Client: The target is a DNA-binding protein from Pseudomonadota, possibly just one domain of it, with this sequence: MNNANPITPIAVSVEESTRYSGHTRSATYEAIAKGELISFKSGKRRLILVKELEAWLNRLAKENAR

The starting nanobody is: QVQLVESGGGSVQAGGSLRLSCAASGYTDNILVIAWFRQAPGKGDERVAVIWIRTGYINYADSVKGRFTISQDNAKNTVYLQMNSLKPEDTALYYCASLTQVSDYVLEENWGQGTQVTVSS

In silico complex, binder last:
């Protein structure tokens, strides 16, 4: 049996992300629509890789720091 | 496994201050974010503040912005919530939660038991 090393990225739904990002569902979807927050579809669900969530928040932190 | 222990709650008059601590132990190197939540009787959770440990990103609920400050002490694996200008509506059980990467495939959410904050008029 051929087992490739799976890369199963840790991902959260848009709703789950709001608990820890501090942004609303609306703000999150807006960032996705603007291409500022990378997301993907898994079936009918929209998911955000945790690494992409962290990167987005880091960019916002740099912008607010001037 | 991450364990979280809150401390610093108590009773205070309106206008007063308290400082809460959230001490983490266990797999603390893999903690991604620590957040403070509060729950008043008969209400759902309110996210009060978050801090992303590696990047330092911080966010506050509008209801506490300007009054509360979240911070971390990396050497002690502890996150603090400095609460100033307290109001009776800040009365709640305050607890911290973490998201921790426990493997390549698994996030784990952990909660402390909480510390009571009571603000009297």

Consultant: Every structure and binding outcome here is computed, not measured.

Client: Numbering each chain sequentially, the first trial is Y57L in the nanobody's CDR2 loop. How does it fare?

Consultant: It ranks worse than the start. Leucine gives up tyrosine's ring and hydroxyl, but neither design has a reliable placement on the target, so contacts cannot explain the difference. The start remains the working design.

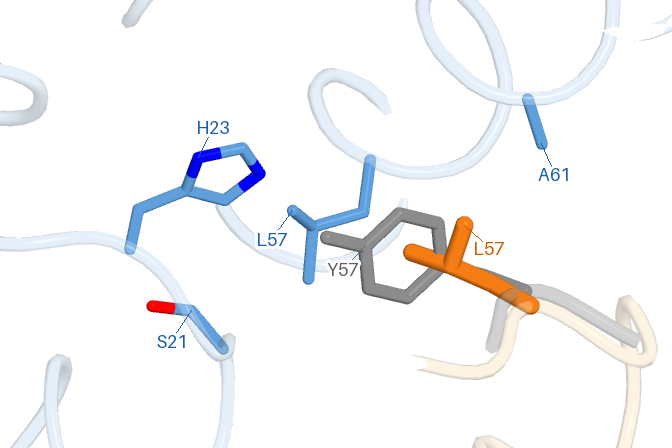
Y57L near target Ser21, His23 and Leu57, with the old side chain gray, the new one orange and target residues blue. Dashes in these pictures mark polar contacts in a single prediction; the text goes by what most predictions agree on, which may be fewer bonds.

Client: What about Y57W together with L107F in CDR3?

Consultant: The pair underperforms in silico and is dropped. Both side chains grow, the binding position stays uncertain, and neither replacement can be blamed separately.

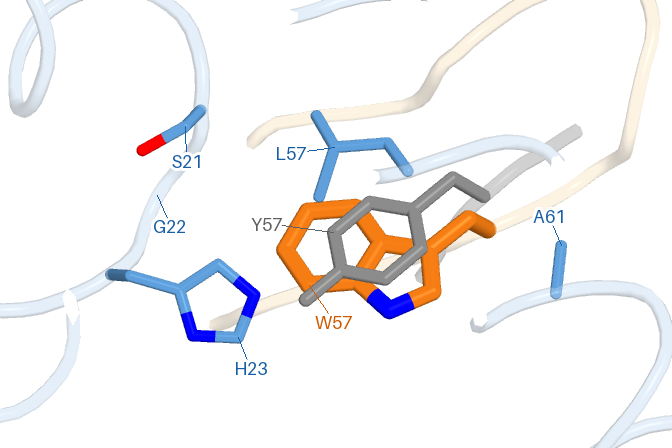
Y57W with target Ser21, Gly22, His23 and Leu57.

Client: And T55I, in CDR2?

Consultant: It is predicted to boost binding greatly and joins the working design. Where the threonine version has no dependable pose, Ile55 settles against target Glu54, Leu57 and Asn58 on a helix. Trading a hydroxyl for more hydrocarbon probably suits the target's leucine and the nonpolar stems of its polar neighbors.

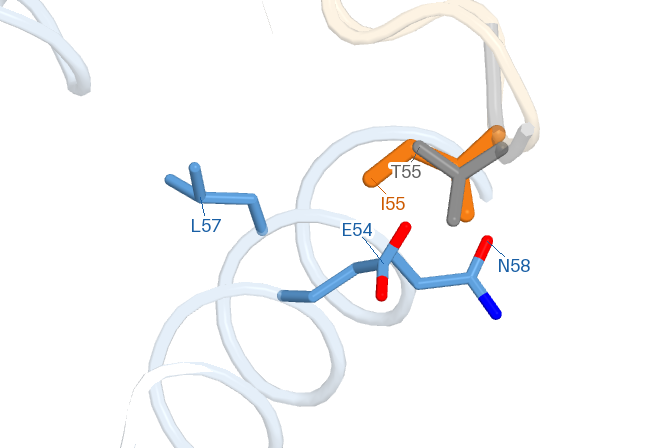
T55I with target Glu54, Leu57 and Asn58.

Client: What does I55F do at that same position?

Consultant: It ranks worse, so isoleucine stays. Phenylalanine meets the same three target residues, leaving the contacts with no clear explanation. Perhaps a compact, branched side chain fits this helix surface better than a broad ring.

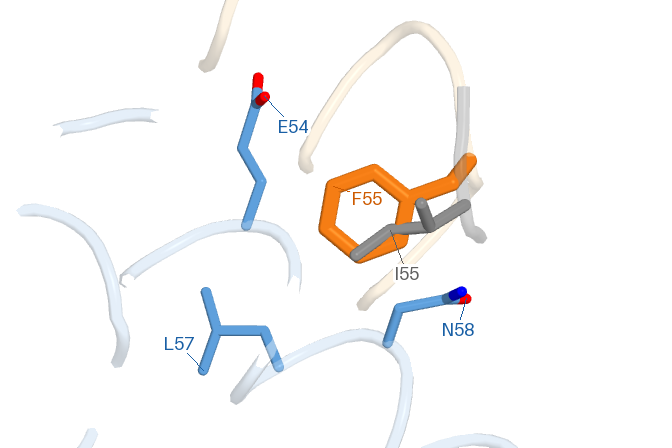
I55F with target Glu54, Leu57 and Asn58.

Client: How does L99V in CDR3 compare?

Consultant: It is a far poorer predicted binder and is discarded. The nanobody's Leu99 rests against target Tyr20, whereas the valine version has no trustworthy pose. Valine is hydrophobic too, but it is shorter and may not reach the ring.

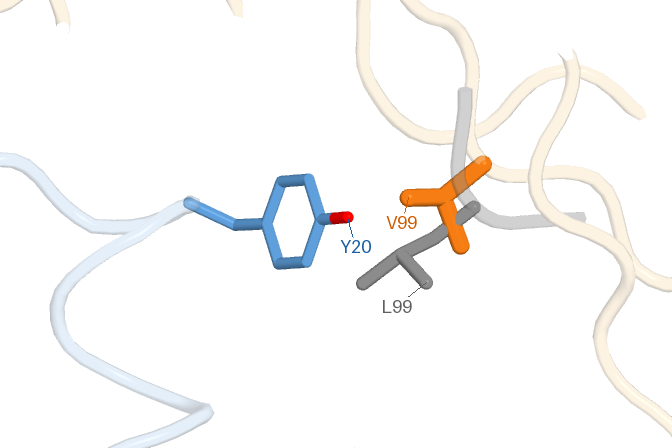
L99V with target Tyr20.

Client: What happens with L32N in CDR1 plus D104A in CDR3?

Consultant: Together they outperform the working design in silico, and both are kept. Leu32 only grazes target Val50 and Glu54, while Asn32 sits more closely against that valine, which the nanobody's Trp52 now also contacts. Position 104 just brushes target Ile10 before and after losing its charge. This trial alone cannot divide the credit.

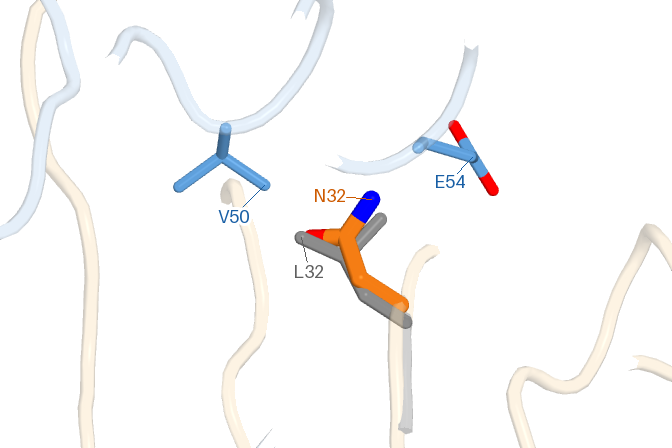
L32N with target Val50 and Glu54.

Client: What if I55T is made in this background?

Consultant: That is computed to be strongly unfavorable. Isoleucine's packing on target Glu54, Leu57 and Asn58 gives way to an uncertain pose, even with Asn32 and Ala104 present. This supports a need for nonpolar bulk here, and Ile55 stays.

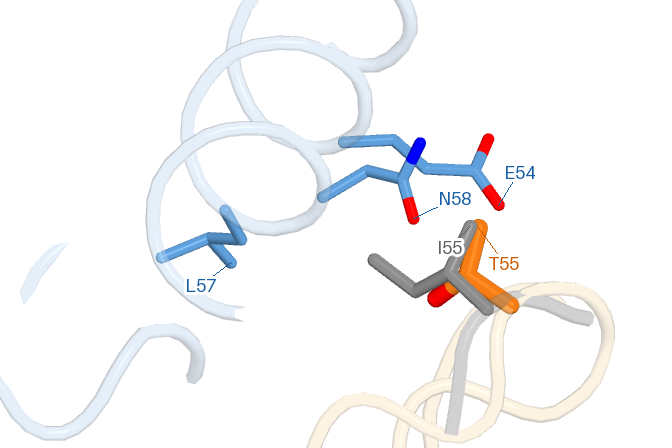
I55T with target Glu54, Leu57 and Asn58.

Client: How about the nanobody's V50Q in CDR2, combined with L107F?

Consultant: The combination ranks far worse and is set aside. In the working design, nanobody Val50 lies against target Tyr20, and Leu107 against target Ile10 and Val50. The variant has no reliable placement. Polar glutamine or bulky phenylalanine could each upset these hydrophobic contacts, and their effects are not separated here.

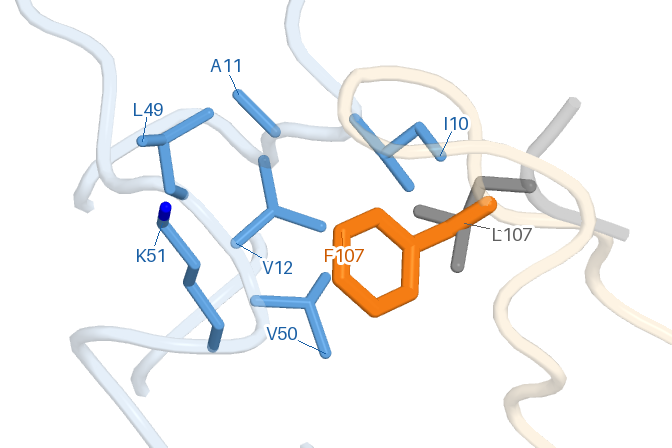
L107F laid onto the earlier design's pose, with target Ile10, Val12 and Val50.

Client: What does N32L do on its own?

Consultant: It is predicted to diminish binding. Leucine again only skims target Val50 and Glu54, and the nanobody's Trp52 loses its contact with that valine. Nanobody Glu109 gains a salt bridge to target Arg19 and packing on Tyr20, evidently without compensating. Since Ala104 is present in both designs, Asn32 earns its place, perhaps by letting Trp52 sit better. The separate value of Ala104 remains unknown.

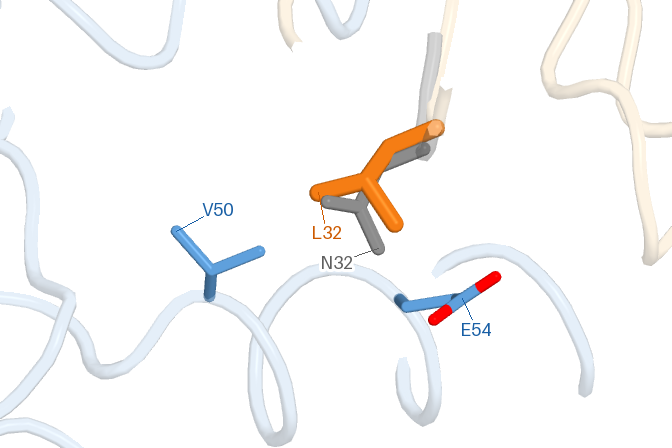
N32L with target Val50 and Glu54.

Client: What is the outcome of L99M?

Consultant: It underperforms badly in silico, so Leu99 is retained. Methionine still lies against target Tyr20, so the contacts do not account for the drop. With shorter valine and longer, more flexible methionine both faring poorly, I infer that leucine's shape matters as well as its hydrophobicity.

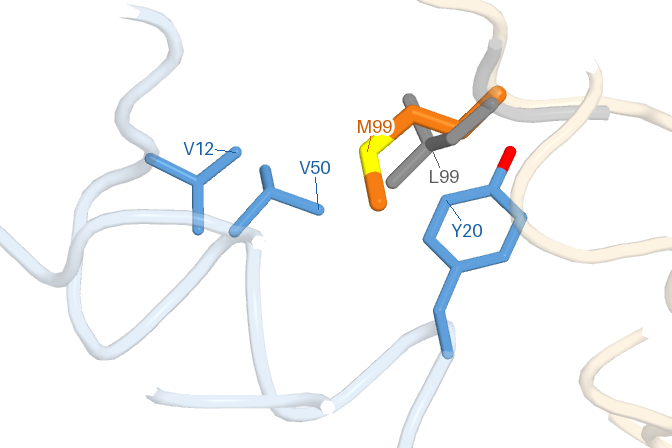
L99M with target Val12, Tyr20 and Val50.

Client: And N59T, in CDR2?

Consultant: This one is a poorer predicted binder and is not kept. Both side chains rest on target Gly22, but the nanobody's Tyr57 loses its hydrogen bond to the backbone of target Ser21, while framework Arg47 gains one to the backbone of target Thr18. Threonine's branching may shift the loop, making an unprofitable exchange.

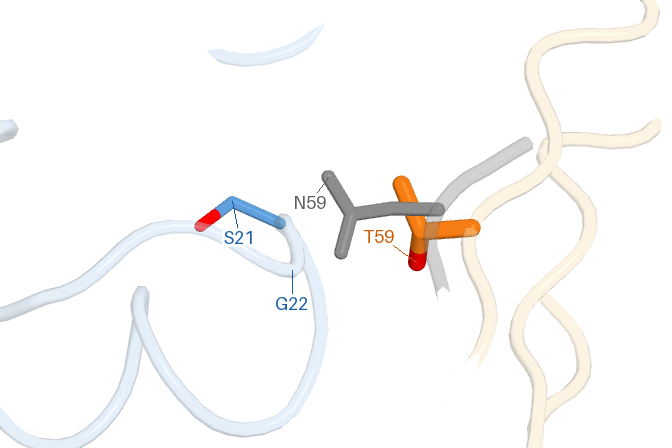
N59T with target Ser21 and Gly22.

Client: How does E109R in CDR3 turn out?

Consultant: It ranks far better and enters the working design. Glu109 hydrogen-bonds to target Tyr20. Arginine instead forms a salt bridge with target Glu16 and a hydrogen bond to the backbone of Ala11, on a strand. Its long, positive side chain probably suits a spot offering both an acid and an accessible backbone, where glutamate would face a like charge.

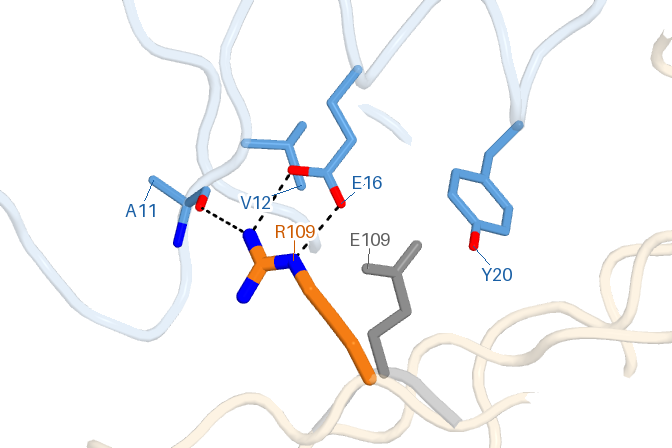
E109R with target Ala11, Val12, Glu16 and Tyr20.

Client: What about S98D, also in CDR3?

Consultant: It is computed to be highly unfavorable, and serine stays. Ser98 makes only glancing contact with target Tyr20, yet the aspartate version has no dependable pose. So small a contact explains little. A larger, charged side chain might disturb the base of the loop beside Leu99.

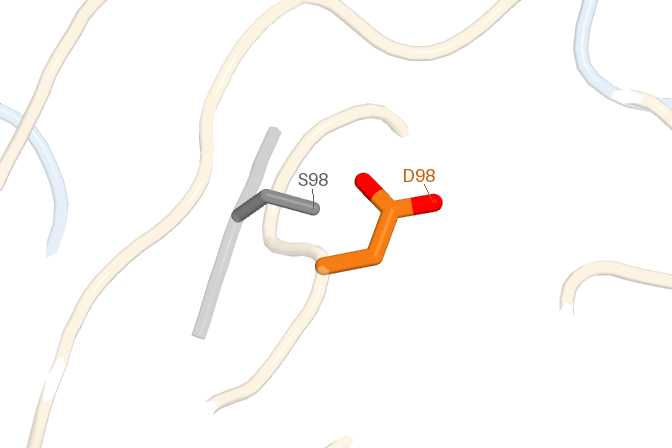
S98D, with no target residue close enough to be drawn.

Client: Where does W52R in CDR2 land?

Consultant: It ranks far worse and is discarded. Trp52 hydrogen-bonds to the backbone of target Tyr20 and packs against Tyr20, Val50, Leu53, Glu54 and Leu57. With arginine, the placement becomes uncertain. Arginine can donate hydrogen bonds, but it probably cannot replace a broad, rigid ring on this largely hydrophobic patch.

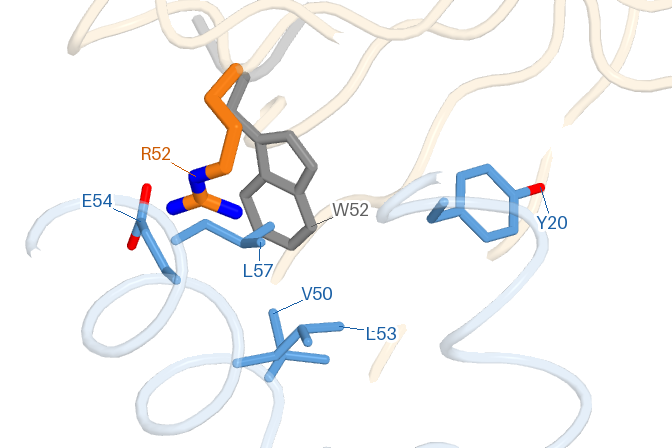
W52R laid onto the earlier design's pose, with target Tyr20, Val50, Leu53, Glu54 and Leu57.

Client: And I55K?

Consultant: It is predicted to diminish binding sharply, so Ile55 remains. Its packing on target Glu54, Leu57 and Asn58 is replaced by no reliable pose at all. Although lysine could in principle pair with the glutamate, the variants at this position suggest that nonpolar shape counts for more than charge.

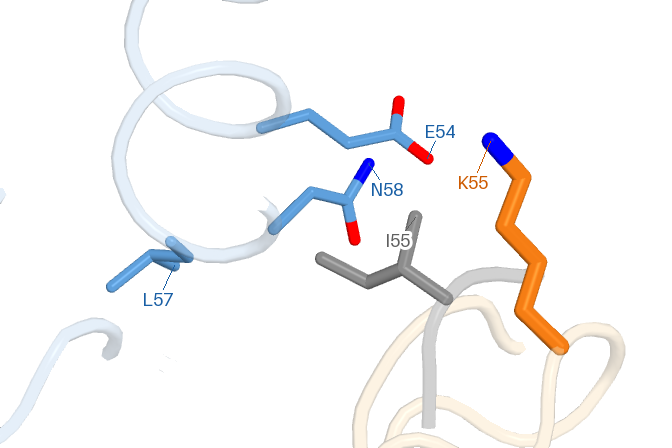
I55K with target Glu54, Leu57 and Asn58.

Client: How does L107F fare by itself?

Consultant: It is a much poorer predicted binder, and leucine is kept. Leu107 contacts target Ile10 and Val50, but phenylalanine holds only the valine, and framework Phe37 loses its packing on target Tyr20. The larger ring may push the surfaces out of register. It could also have contributed to both earlier paired losses, though that does not clear its partners.

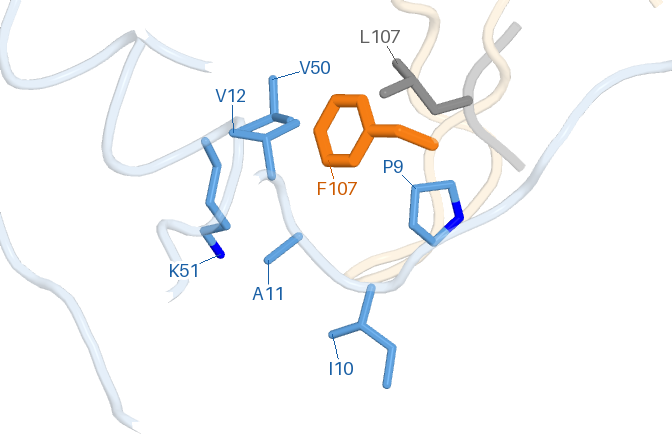
L107F with target Ile10, Val12 and Val50.

Client: Which design comes out best overall?

Consultant: The one carrying L32N, T55I, D104A and E109R. It ranks far better than the start and has a confidently predicted interface. Its sequence is: QVQLVESGGGSVQAGGSLRLSCAASGYTDNINVIAWFRQAPGKGDERVAVIWIRIGYINYADSVKGRFTISQDNAKNTVYLQMNSLKPEDTALYYCASLTQVSAYVLERNWGQGTQVTVSS

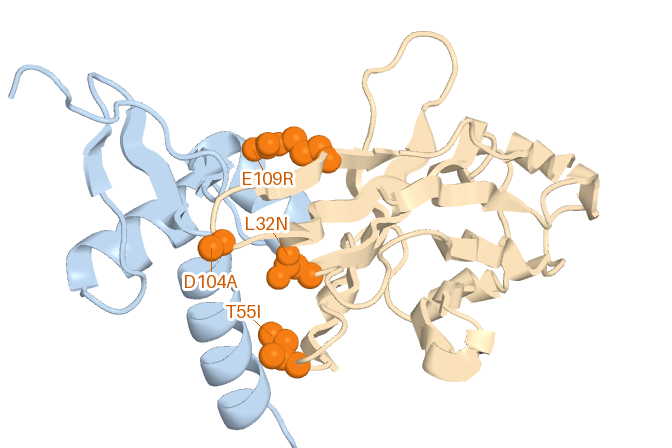
The final complex, with the target pale blue, the nanobody pale orange and side chains that differ from the start as orange spheres.

Client: So what does this target want from a binder?

Consultant: The predictions favor a closely fitted, mostly hydrophobic surface around target Tyr20 and the helix running from Val50 to Asn58. Nanobody Val33, Ala35, Phe37, Val50 and Leu99 surround the tyrosine, and Trp52 links it to the helix with a large ring and a backbone hydrogen bond. Position 55 does best with branched, nonpolar isoleucine, positions 99 and 107 with leucine, and position 32 with asparagine rather than leucine.

Around that core, the predictions favor matched polar contacts. Nanobody Arg109 pairs with target Glu16 and the Ala11 backbone, while Tyr57 and Asn59 lie along target Ser21 to His23, with the tyrosine supplying hydrogen bonds. Nanobody Asp45 and Arg54 also form modelled salt bridges with target Arg19 and Glu54 respectively, though no trial tests them.

The predictions argue against charge at nanobody positions 52, 55 and 98, threonine at 55 or 59, phenylalanine at 55 or 107, and either valine or methionine at 99. On this surface they favor side chains of the right size and shape over ones that are merely larger or more hydrophobic.